Tuning a minibinder against a SUKH-4 immunity protein

The target is the SUKH-4 immunity protein of a toxin-antitoxin system from Micromonosporaceae.

Target sequence: MHAATARKGDMVGVSGPESRFRYEESALSSIRDQPARDFLSQRGLSSGNPLFTPTDARSHTASGRDFIIIGQDGADDVEVFCVDAATGEVVITSLTLDAGVGHVNASPQAFDRCLAEFRRRCPYGDRGTSREDLETISADLGRALVAIDASTFDEDPGYWHNLLHDVAIGDYAAE

Starting binder: MKVLLTKIVKRSERLWILKIYAQDDNGKIYIIMVNEPTEEAIKKAEENAEEIVKKFEEEIERLGGKYVHIKNGKITNPLS

Computed backbone of the complex, before any changes:
């Protein structure tokens, strides 16, 4: 899943309708938060976002917490995103490495909105954009993410901090 | 510091990323991301992952963060 989003005309950006991956309701039964269950089964999560590849829900326990795996970090199959069954928190963890559990978002709804905001702003600069301007572009994204979910940067450094760094060094700029 | 595994991700035609998952003597795991412009260069970096980690080990530990970025042979973490 390294495919760049198709471009149109003179503009560089993400195009095309966003596909949704809806989760099987029976696989979400351990998630205590009913709004999170309903969101995941009825609306689902993006299947066209460069940051997230949805997978079928399945249980996982780590660090004394019960999780439902919802997908993986882009095309990278080392780390997975999970929903905490007790709280609805979205976290990132590894299934094979004891790297701990990292906070991502307060809820799957917030996670979806943050993913959408990231995609909406793509691309972040171009080959000629200065480092200073890329840092400004990254900071603007950070403000938008916090506005969606105040917990976005509760872990320092965490998942969204790393993404902002990727933006600031030009990893998501137009070619 | 010991390399546990590596993963290559192609971000664009001129941007390849090697993710190195490495563990220090205290058990802390770092995700070290190396950027290279070509597939040949990133595959070479993957072959040398242990050497890369050894070269930057002290600076990585001083930074203290889980995520480390290396581009053009230097750590480029913000900032600072």
């Amino acid at each position: 899943m390294h495919a760049a989003t198709a471009r149109k005309g003179d503009m560089v950006g993400v195009s095309g309708p966003e596909s949704r991956f809806r989760y099987e309701e029976s696989a979400l039964s351990s998630i205590r938060d009913q709004p999170a269950r309903d969101f995941l089964s009825q609306r689902g999560l993006s299947s066209g976002n460069p940051l997230f590849t949805p997978t079928d829900a399945r249980s996982h326990t780590a660090s004394g917490r019960d999780f439902i795996i919802i997908g993986q970090d882009g095309a990278d199959d080392v780390e997975v995103f999970c929903v905490d069954a007790a709280t609805g928190e979205v976290v990132i963890t590894s299934l094979t490495l004891d790297a701990g559990v990292g906070h991502v978002n307060a809820s799957p709804q917030a996670f979806d909105r943050c993913l959408a905001e990231f995609r909406r702003r793509c691309p972040y600069g171009d080959r000629g954009t200065s480092r200073e301007d890329l840092e400004t572009i990254s900071a603007d994204l950070g403000r938008a993410l916090v506005a969606i979910d105040a917990s976005t940067f509760d872990e320092d450094p965490g998942y969204w901090h790393n993404l902002l760094h990727d933006v600031a060094i030009g990893d998501y700029a137009a070619e | 510091m010991k390399v546990l595994l590596t993963k290559i991700v192609k971000r664009s035609e001129r941007l390849w990323i090697l993710k190195i998952y490495a563990q220090d003597d205290n058990g802390k795991i770092y995700i070290i991301m190396v950027n290279e412009p070509t597939e040949e260069a990133i595959k070479k970096a993957e072959e040398n992952a242990e050497e890369i980690v050894k070269k930057f080990e002290e600076e990585i530990e001083r930074l203290g963060g889980k995520y480390v970025h290396i581009k053009n042979g230097k750590i480029t973490n913000p900032l600072s």

All structures and effects described here come from computer prediction, not from measurement.

Round 1 tries L5I/R11E in the binder's first strand. Leu5 rests against the target's Val78 and Leu97, while Arg11 lies against target Tyr172 and hydrogen bonds to it. The modelled interface deteriorates sharply, and the starting design remains the baseline. No reliable binding pose emerges. Putting a negative charge near such an acidic surface is a plausible cause, but the altered shape at position 5 could also contribute.

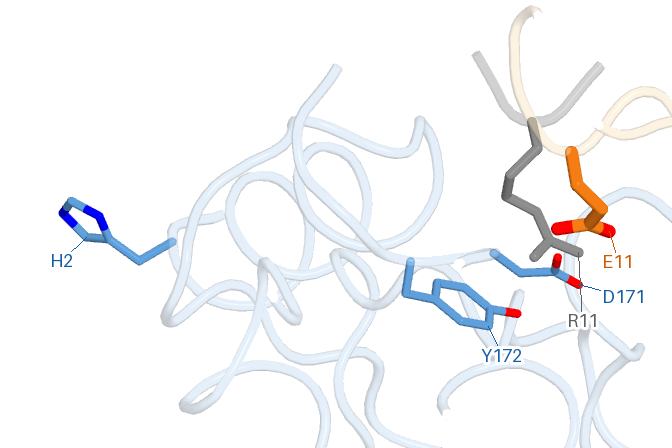
The R11E swap near target His2, Asp171 and Tyr172, with the old side chain in gray, the new one in orange and target residues in blue. Throughout, dashed lines are the polar contacts of just the one model drawn; only those that persist from model to model count as bonds in the text.

Round 2 combines L4M/Y21N. Binder Leu4 contacts target Leu97, and Tyr21, in the second strand, hydrogen bonds to target Asp76 while lying against Val78, Glu79 and Leu97. The pair brings a large deterioration in the modelled interface and is discarded. The binder cannot be placed with confidence. Asparagine is probably too small and polar to replace the ring, although this round cannot separate the two swaps.

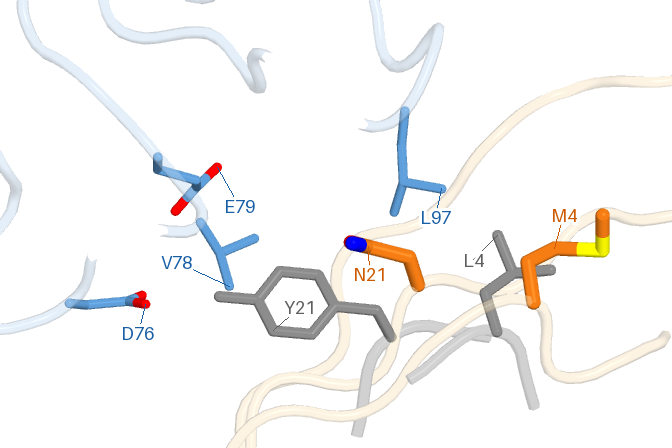
Y21N and L4M, with target Asp76, Val78, Glu79 and Leu97.

Round 3 tests E13D/N35M. The binder's loop residue Glu13 makes a backbone hydrogen bond to target Glu175, and Asn35, in the third strand, hydrogen bonds to target Asp171. The modelled interface deteriorates, so neither swap is kept. Asp13 retains the backbone bond but brings its negative charge close to Glu175. Met35 lies against target Ile169 and Asp171 without the hydrogen bond. Either the repulsion or the lost bond could be responsible.

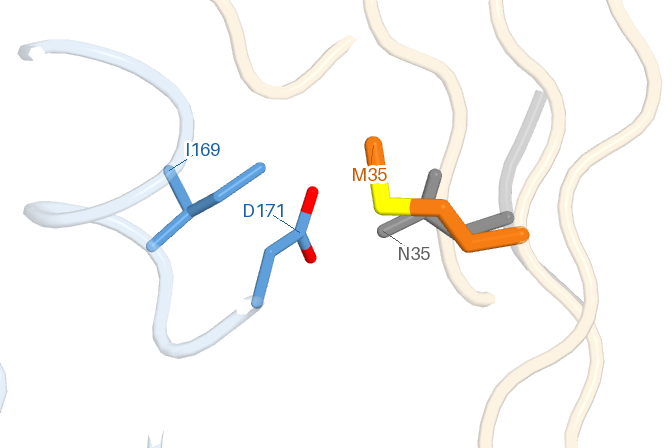
N35M beside target Ile169 and Asp171.

Round 4 makes the single swap Y21V, replacing the binder ring that bonds to target Asp76 and covers Val78, Glu79 and Leu97. Deterioration of the modelled interface is severe, and the baseline stands. Again there is no trustworthy pose. Valine suits a strand and is hydrophobic, so those traits alone are evidently not enough. Like asparagine, it lacks tyrosine's reach and broad aromatic face, which the site probably needs.

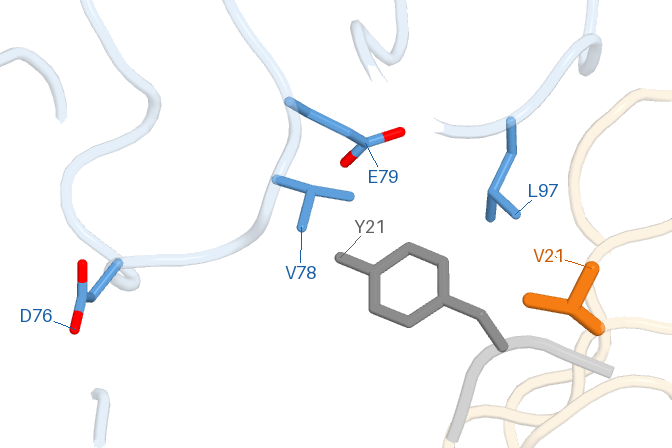
Y21V with target Asp76, Val78, Glu79 and Leu97.

Round 5 pairs K10R/N35Y. Binder Lys10, in the first strand, has no consistent contact with the target, whereas Asn35 bonds to target Asp171. With these swaps the modelled interface deteriorates, and both are dropped. The pose is too uncertain to read contacts from. A bulky ring may fit poorly where a small amide served, though an effect of Arg10 cannot be excluded.

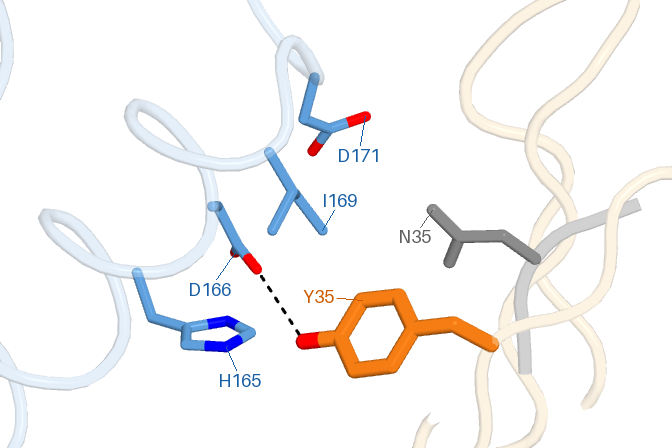
N35Y among target His165, Asp166, Ile169 and Asp171.

Round 6 tries V9H, at a first-strand position where the binder's valine makes no lasting target contact. The modelled interface is essentially unchanged, and the baseline keeps its place. His9 only grazes target Ala75. Elsewhere, binder Lys7 gains contact with target Val78, and binder Ile29 with target Leu97. Position 9 appears to have room for a larger side chain, but these extra contacts bring no net benefit.

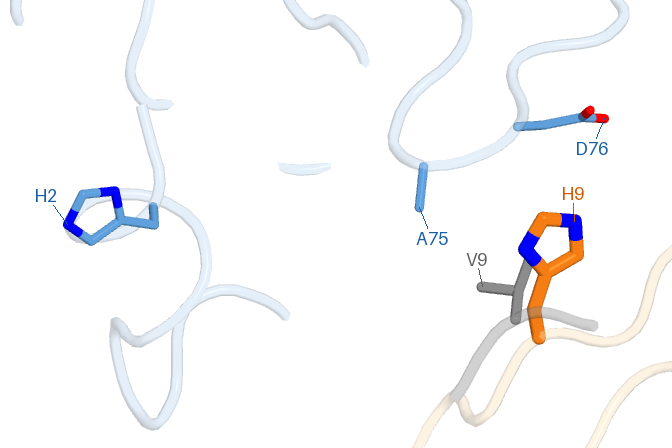
V9H near target His2, Ala75 and Asp76.

Round 7 introduces L15F in the second strand, where binder Leu15 lies against target Asp171. The modelled interface holds steady, and the swap is not adopted. Phe15 spreads across target Ile169, Gly170 and Asp171. Binder Lys19 adds a salt bridge to target Glu79, while binder Ile29 and Tyr67 reach target Leu97 and Tyr159, respectively. The contacts do not explain the lack of gain, a reminder that touching more is not automatically better.

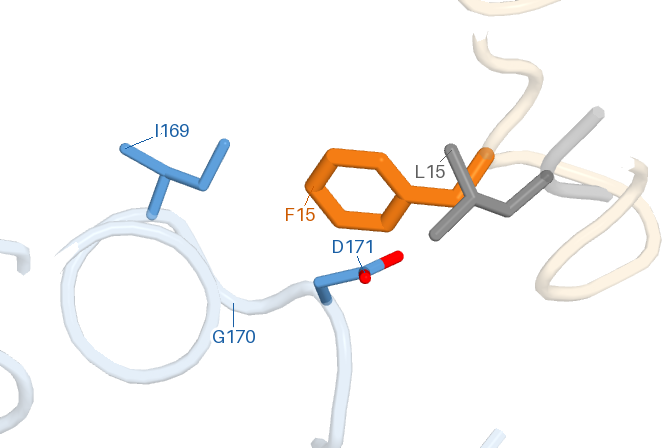
L15F against target Ile169, Gly170 and Asp171.

Round 8 tests V9P, again replacing the binder valine that has no regular partner on the target. This time the modelled interface deteriorates, leaving the baseline as it was. No dependable pose is found. Proline lacks the backbone NH used in strand pairing, so it may distort the strand that presents Lys7 and Arg11 to the target.

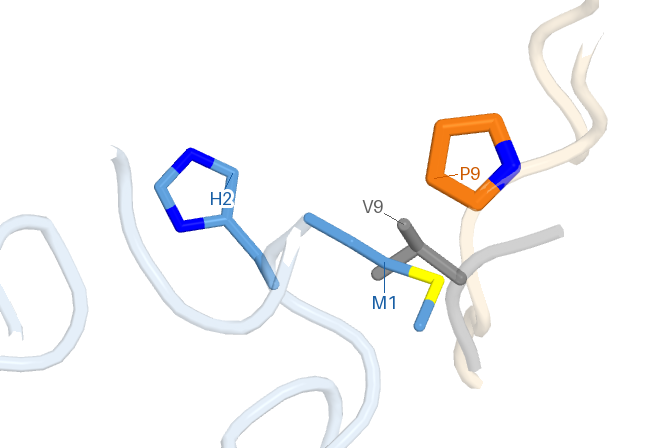
V9P with target Met1 and His2.

In round 9, R11Y replaces the binder arginine that leans on and hydrogen bonds to target Tyr172. The result is a deterioration of the modelled interface, and Arg11 stays. The binder shifts, with Tyr11 only brushing target Pro50, Leu51, Asp73 and Tyr172. Binder Val9, Leu15 and Lys66 find new contacts, but Ser12 loses its bond to target Glu175 and Arg14 comes away from target Arg127. Together with round 1, this suggests that a long, positively charged side chain suits the position.

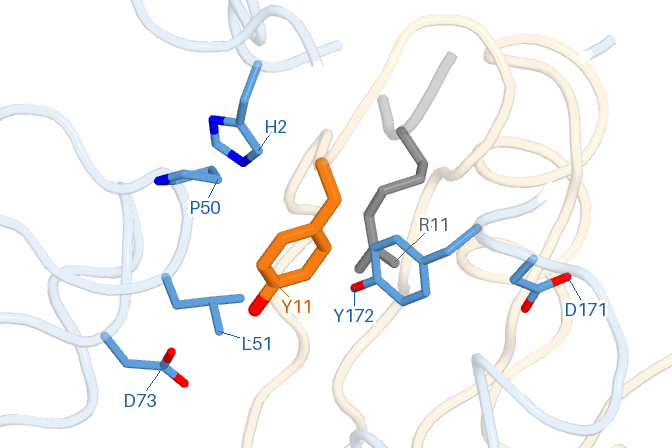
R11Y amid target His2, Pro50, Leu51, Asp73, Asp171 and Tyr172.

Round 10 tries V9I, adding one carbon to the binder valine that has no settled hold on the target. The modelled interface improves, and this design becomes the baseline. Ile9 lightly touches target Asp76. Binder Tyr67 gains contact with target Tyr159, and binder Arg14 stops pressing on the like-charged target Arg127. Isoleucine may work by extending valine's reach while keeping the strand-friendly branching that histidine and proline lack, though so light a contact is thin evidence.

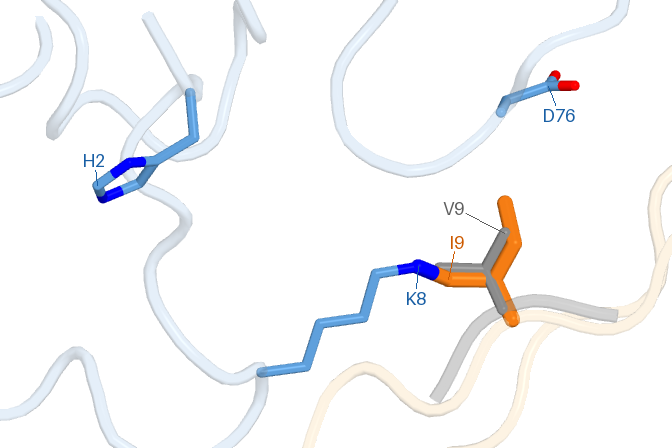
V9I near target His2, Lys8 and Asp76.

Round 11 makes G65S in a binder loop, where Gly65 just skims target Pro157. An improvement in the modelled interface follows, and Ser65 joins Ile9 in the baseline. The serine touches Pro157 just as faintly, so the contacts do not account for the gain. It may make the loop less flexible than glycine does.

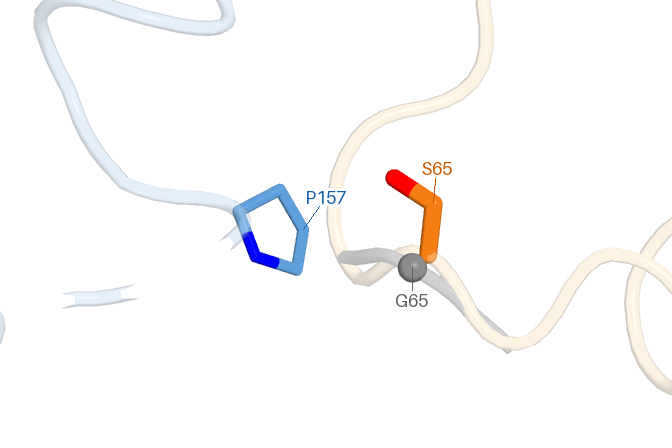
G65S beside target Pro157.

Round 12 tests N35L alone, replacing the binder amide that hydrogen bonds to target Asp171. The modelled interface deteriorates greatly, and the swap is rejected. Leu35 makes only glancing contact with target Ile169 and Asp171. Binder Lys7 now lies against target Asp76 in place of Lys19, and binder Thr76 loses a backbone bond to target Arg131. Leucine is close to asparagine in size, which points to polarity as the missing property. A need for a compact hydrogen bond donor also fits the methionine and tyrosine rounds.

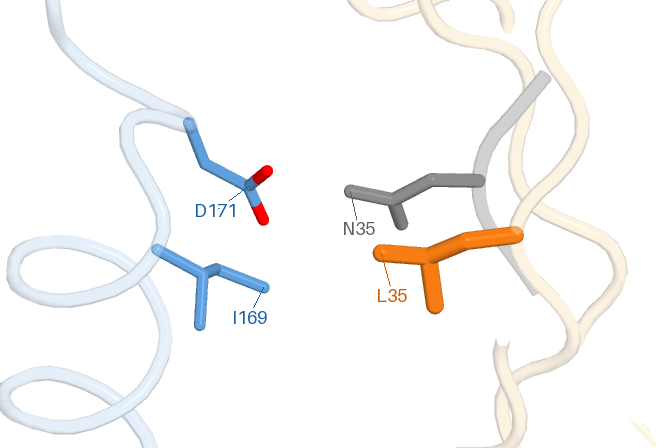
N35L beside target Ile169 and Asp171.

Round 13 tries N77Y in the loop near the binder's C-terminus, where Asn77 sits at the fringe of target His165. Here the modelled interface deteriorates by a wide margin, so the asparagine is retained. Tyr77 does settle against His165, but its neighbour Pro78 loses contact with that histidine. The hydrogen bonds from binder Lys71 to the target's Ile169 backbone and from binder Thr76 to target Arg131 also disappear. The ring seems to win its own contact by displacing the surrounding loop.

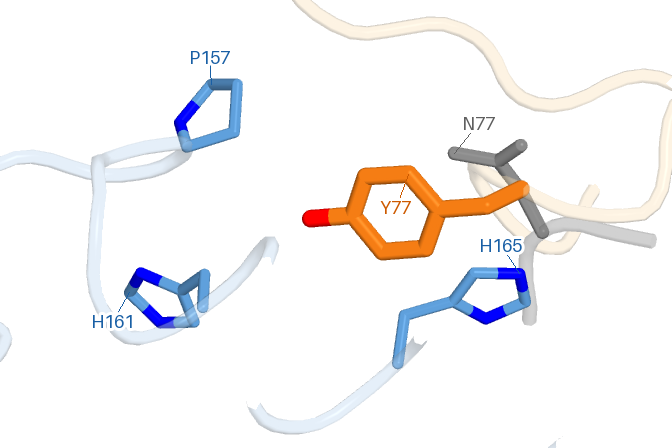
N77Y with target Pro157, His161 and His165.

Round 14 combines M33Q/K74E. Binder Met33, in the third strand, makes marginal contact with target Asn162, and the loop residue Lys74 has no stable target partner. The modelled interface improves greatly, and both swaps enter the baseline. Gln33 hydrogen bonds to Asp166 on the target's helix, while Glu74 still makes no regular contact. Binder Lys7 gains contact with target Asp76 and Val78, and binder Ile9 with target Asp73. In exchange, binder Leu5, Ser12 and Tyr67 let go of target Leu97, Glu175 and Gly158, respectively. Giving an aspartate a polar partner is an appealing explanation, but neither swap is tested alone, so the credit belongs to the pair.

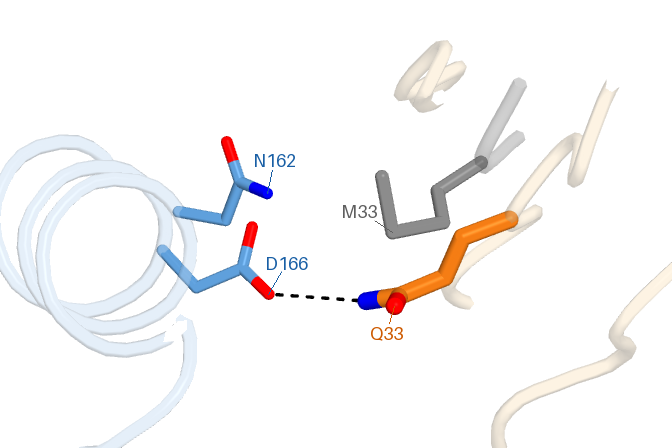
M33Q with target Asn162 and Asp166.

Round 15 tries E13K, reversing the charge of a binder loop residue that, in the current baseline, no longer holds a consistent target contact. The modelled interface stays about level, and Glu13 is kept. Lys13 finds no partner either. Binder Leu4 and Ile29 lose contact with target Leu97, and binder Arg14 loses a salt bridge to target Glu175, with little net effect. Positive charge without an acid to pair with appears to offer little.

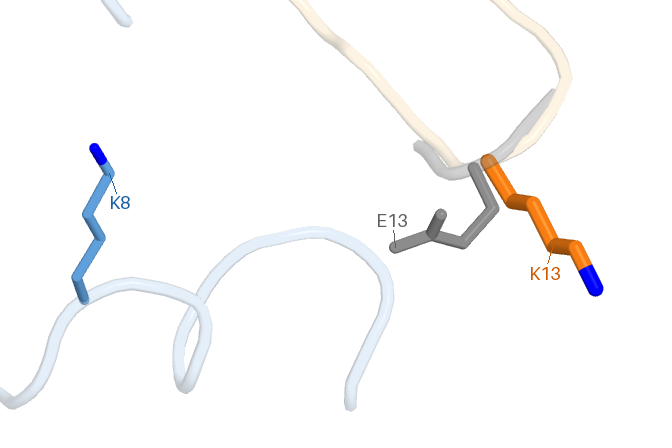
E13K with target Lys8.

The best design overall is the baseline from round 14, carrying V9I/M33Q/G65S/K74E. Its modelled interface is greatly improved over the start and is predicted with confidence.

Final binder: MKVLLTKIIKRSERLWILKIYAQDDNGKIYIIQVNEPTEEAIKKAEENAEEIVKKFEEEIERLGSKYVHIKNGEITNPLS

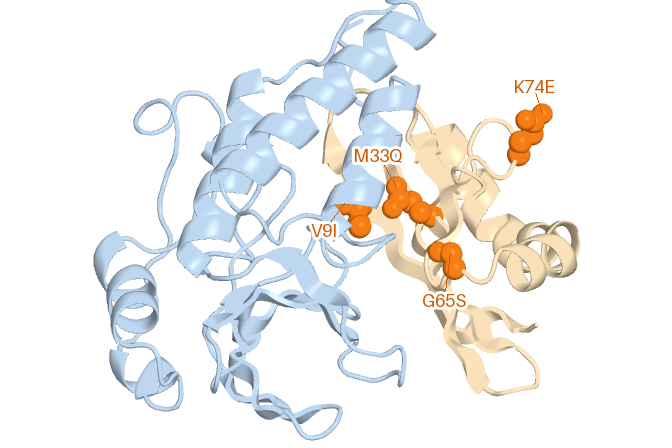
The whole final complex, with the target in pale blue, the binder in pale orange and side chains that differ from the start as orange spheres.

Against the target's acidic stretch from Asp73 to Glu79, the predictions favor well-placed positive charges on the binder. Lys7 pairs with target Asp77, Lys19 with Asp73, Asp76 and Glu79, and Arg11 with Asp73 while also bonding to Tyr172. Binder position 21 calls for tyrosine, whose hydroxyl reaches target Asp76 as its ring covers Val78 and Leu97. Binder Leu4, Leu5 and Ile29 complete that hydrophobic patch, although their individual importance is untested.

Along the target's helix and tail, the predictions favor hydrogen bond donors. Binder Gln33, Asn35 and His69 converge on target Asp166, while Asn35 and Lys71 engage Asp171, and the binder's Thr76 and Pro78 hold target His165. At the binder's margins, isoleucine is preferred at position 9 and serine at 65, and Glu74 is supported only in company with Gln33.

The modelled results argue against shrinking binder Tyr21, making position 35 hydrophobic, giving up Arg11, placing proline at position 9 or crowding position 77 with a ring. Extra bulk or charge is not rewarded for its own sake, and a new contact must be weighed against those it displaces.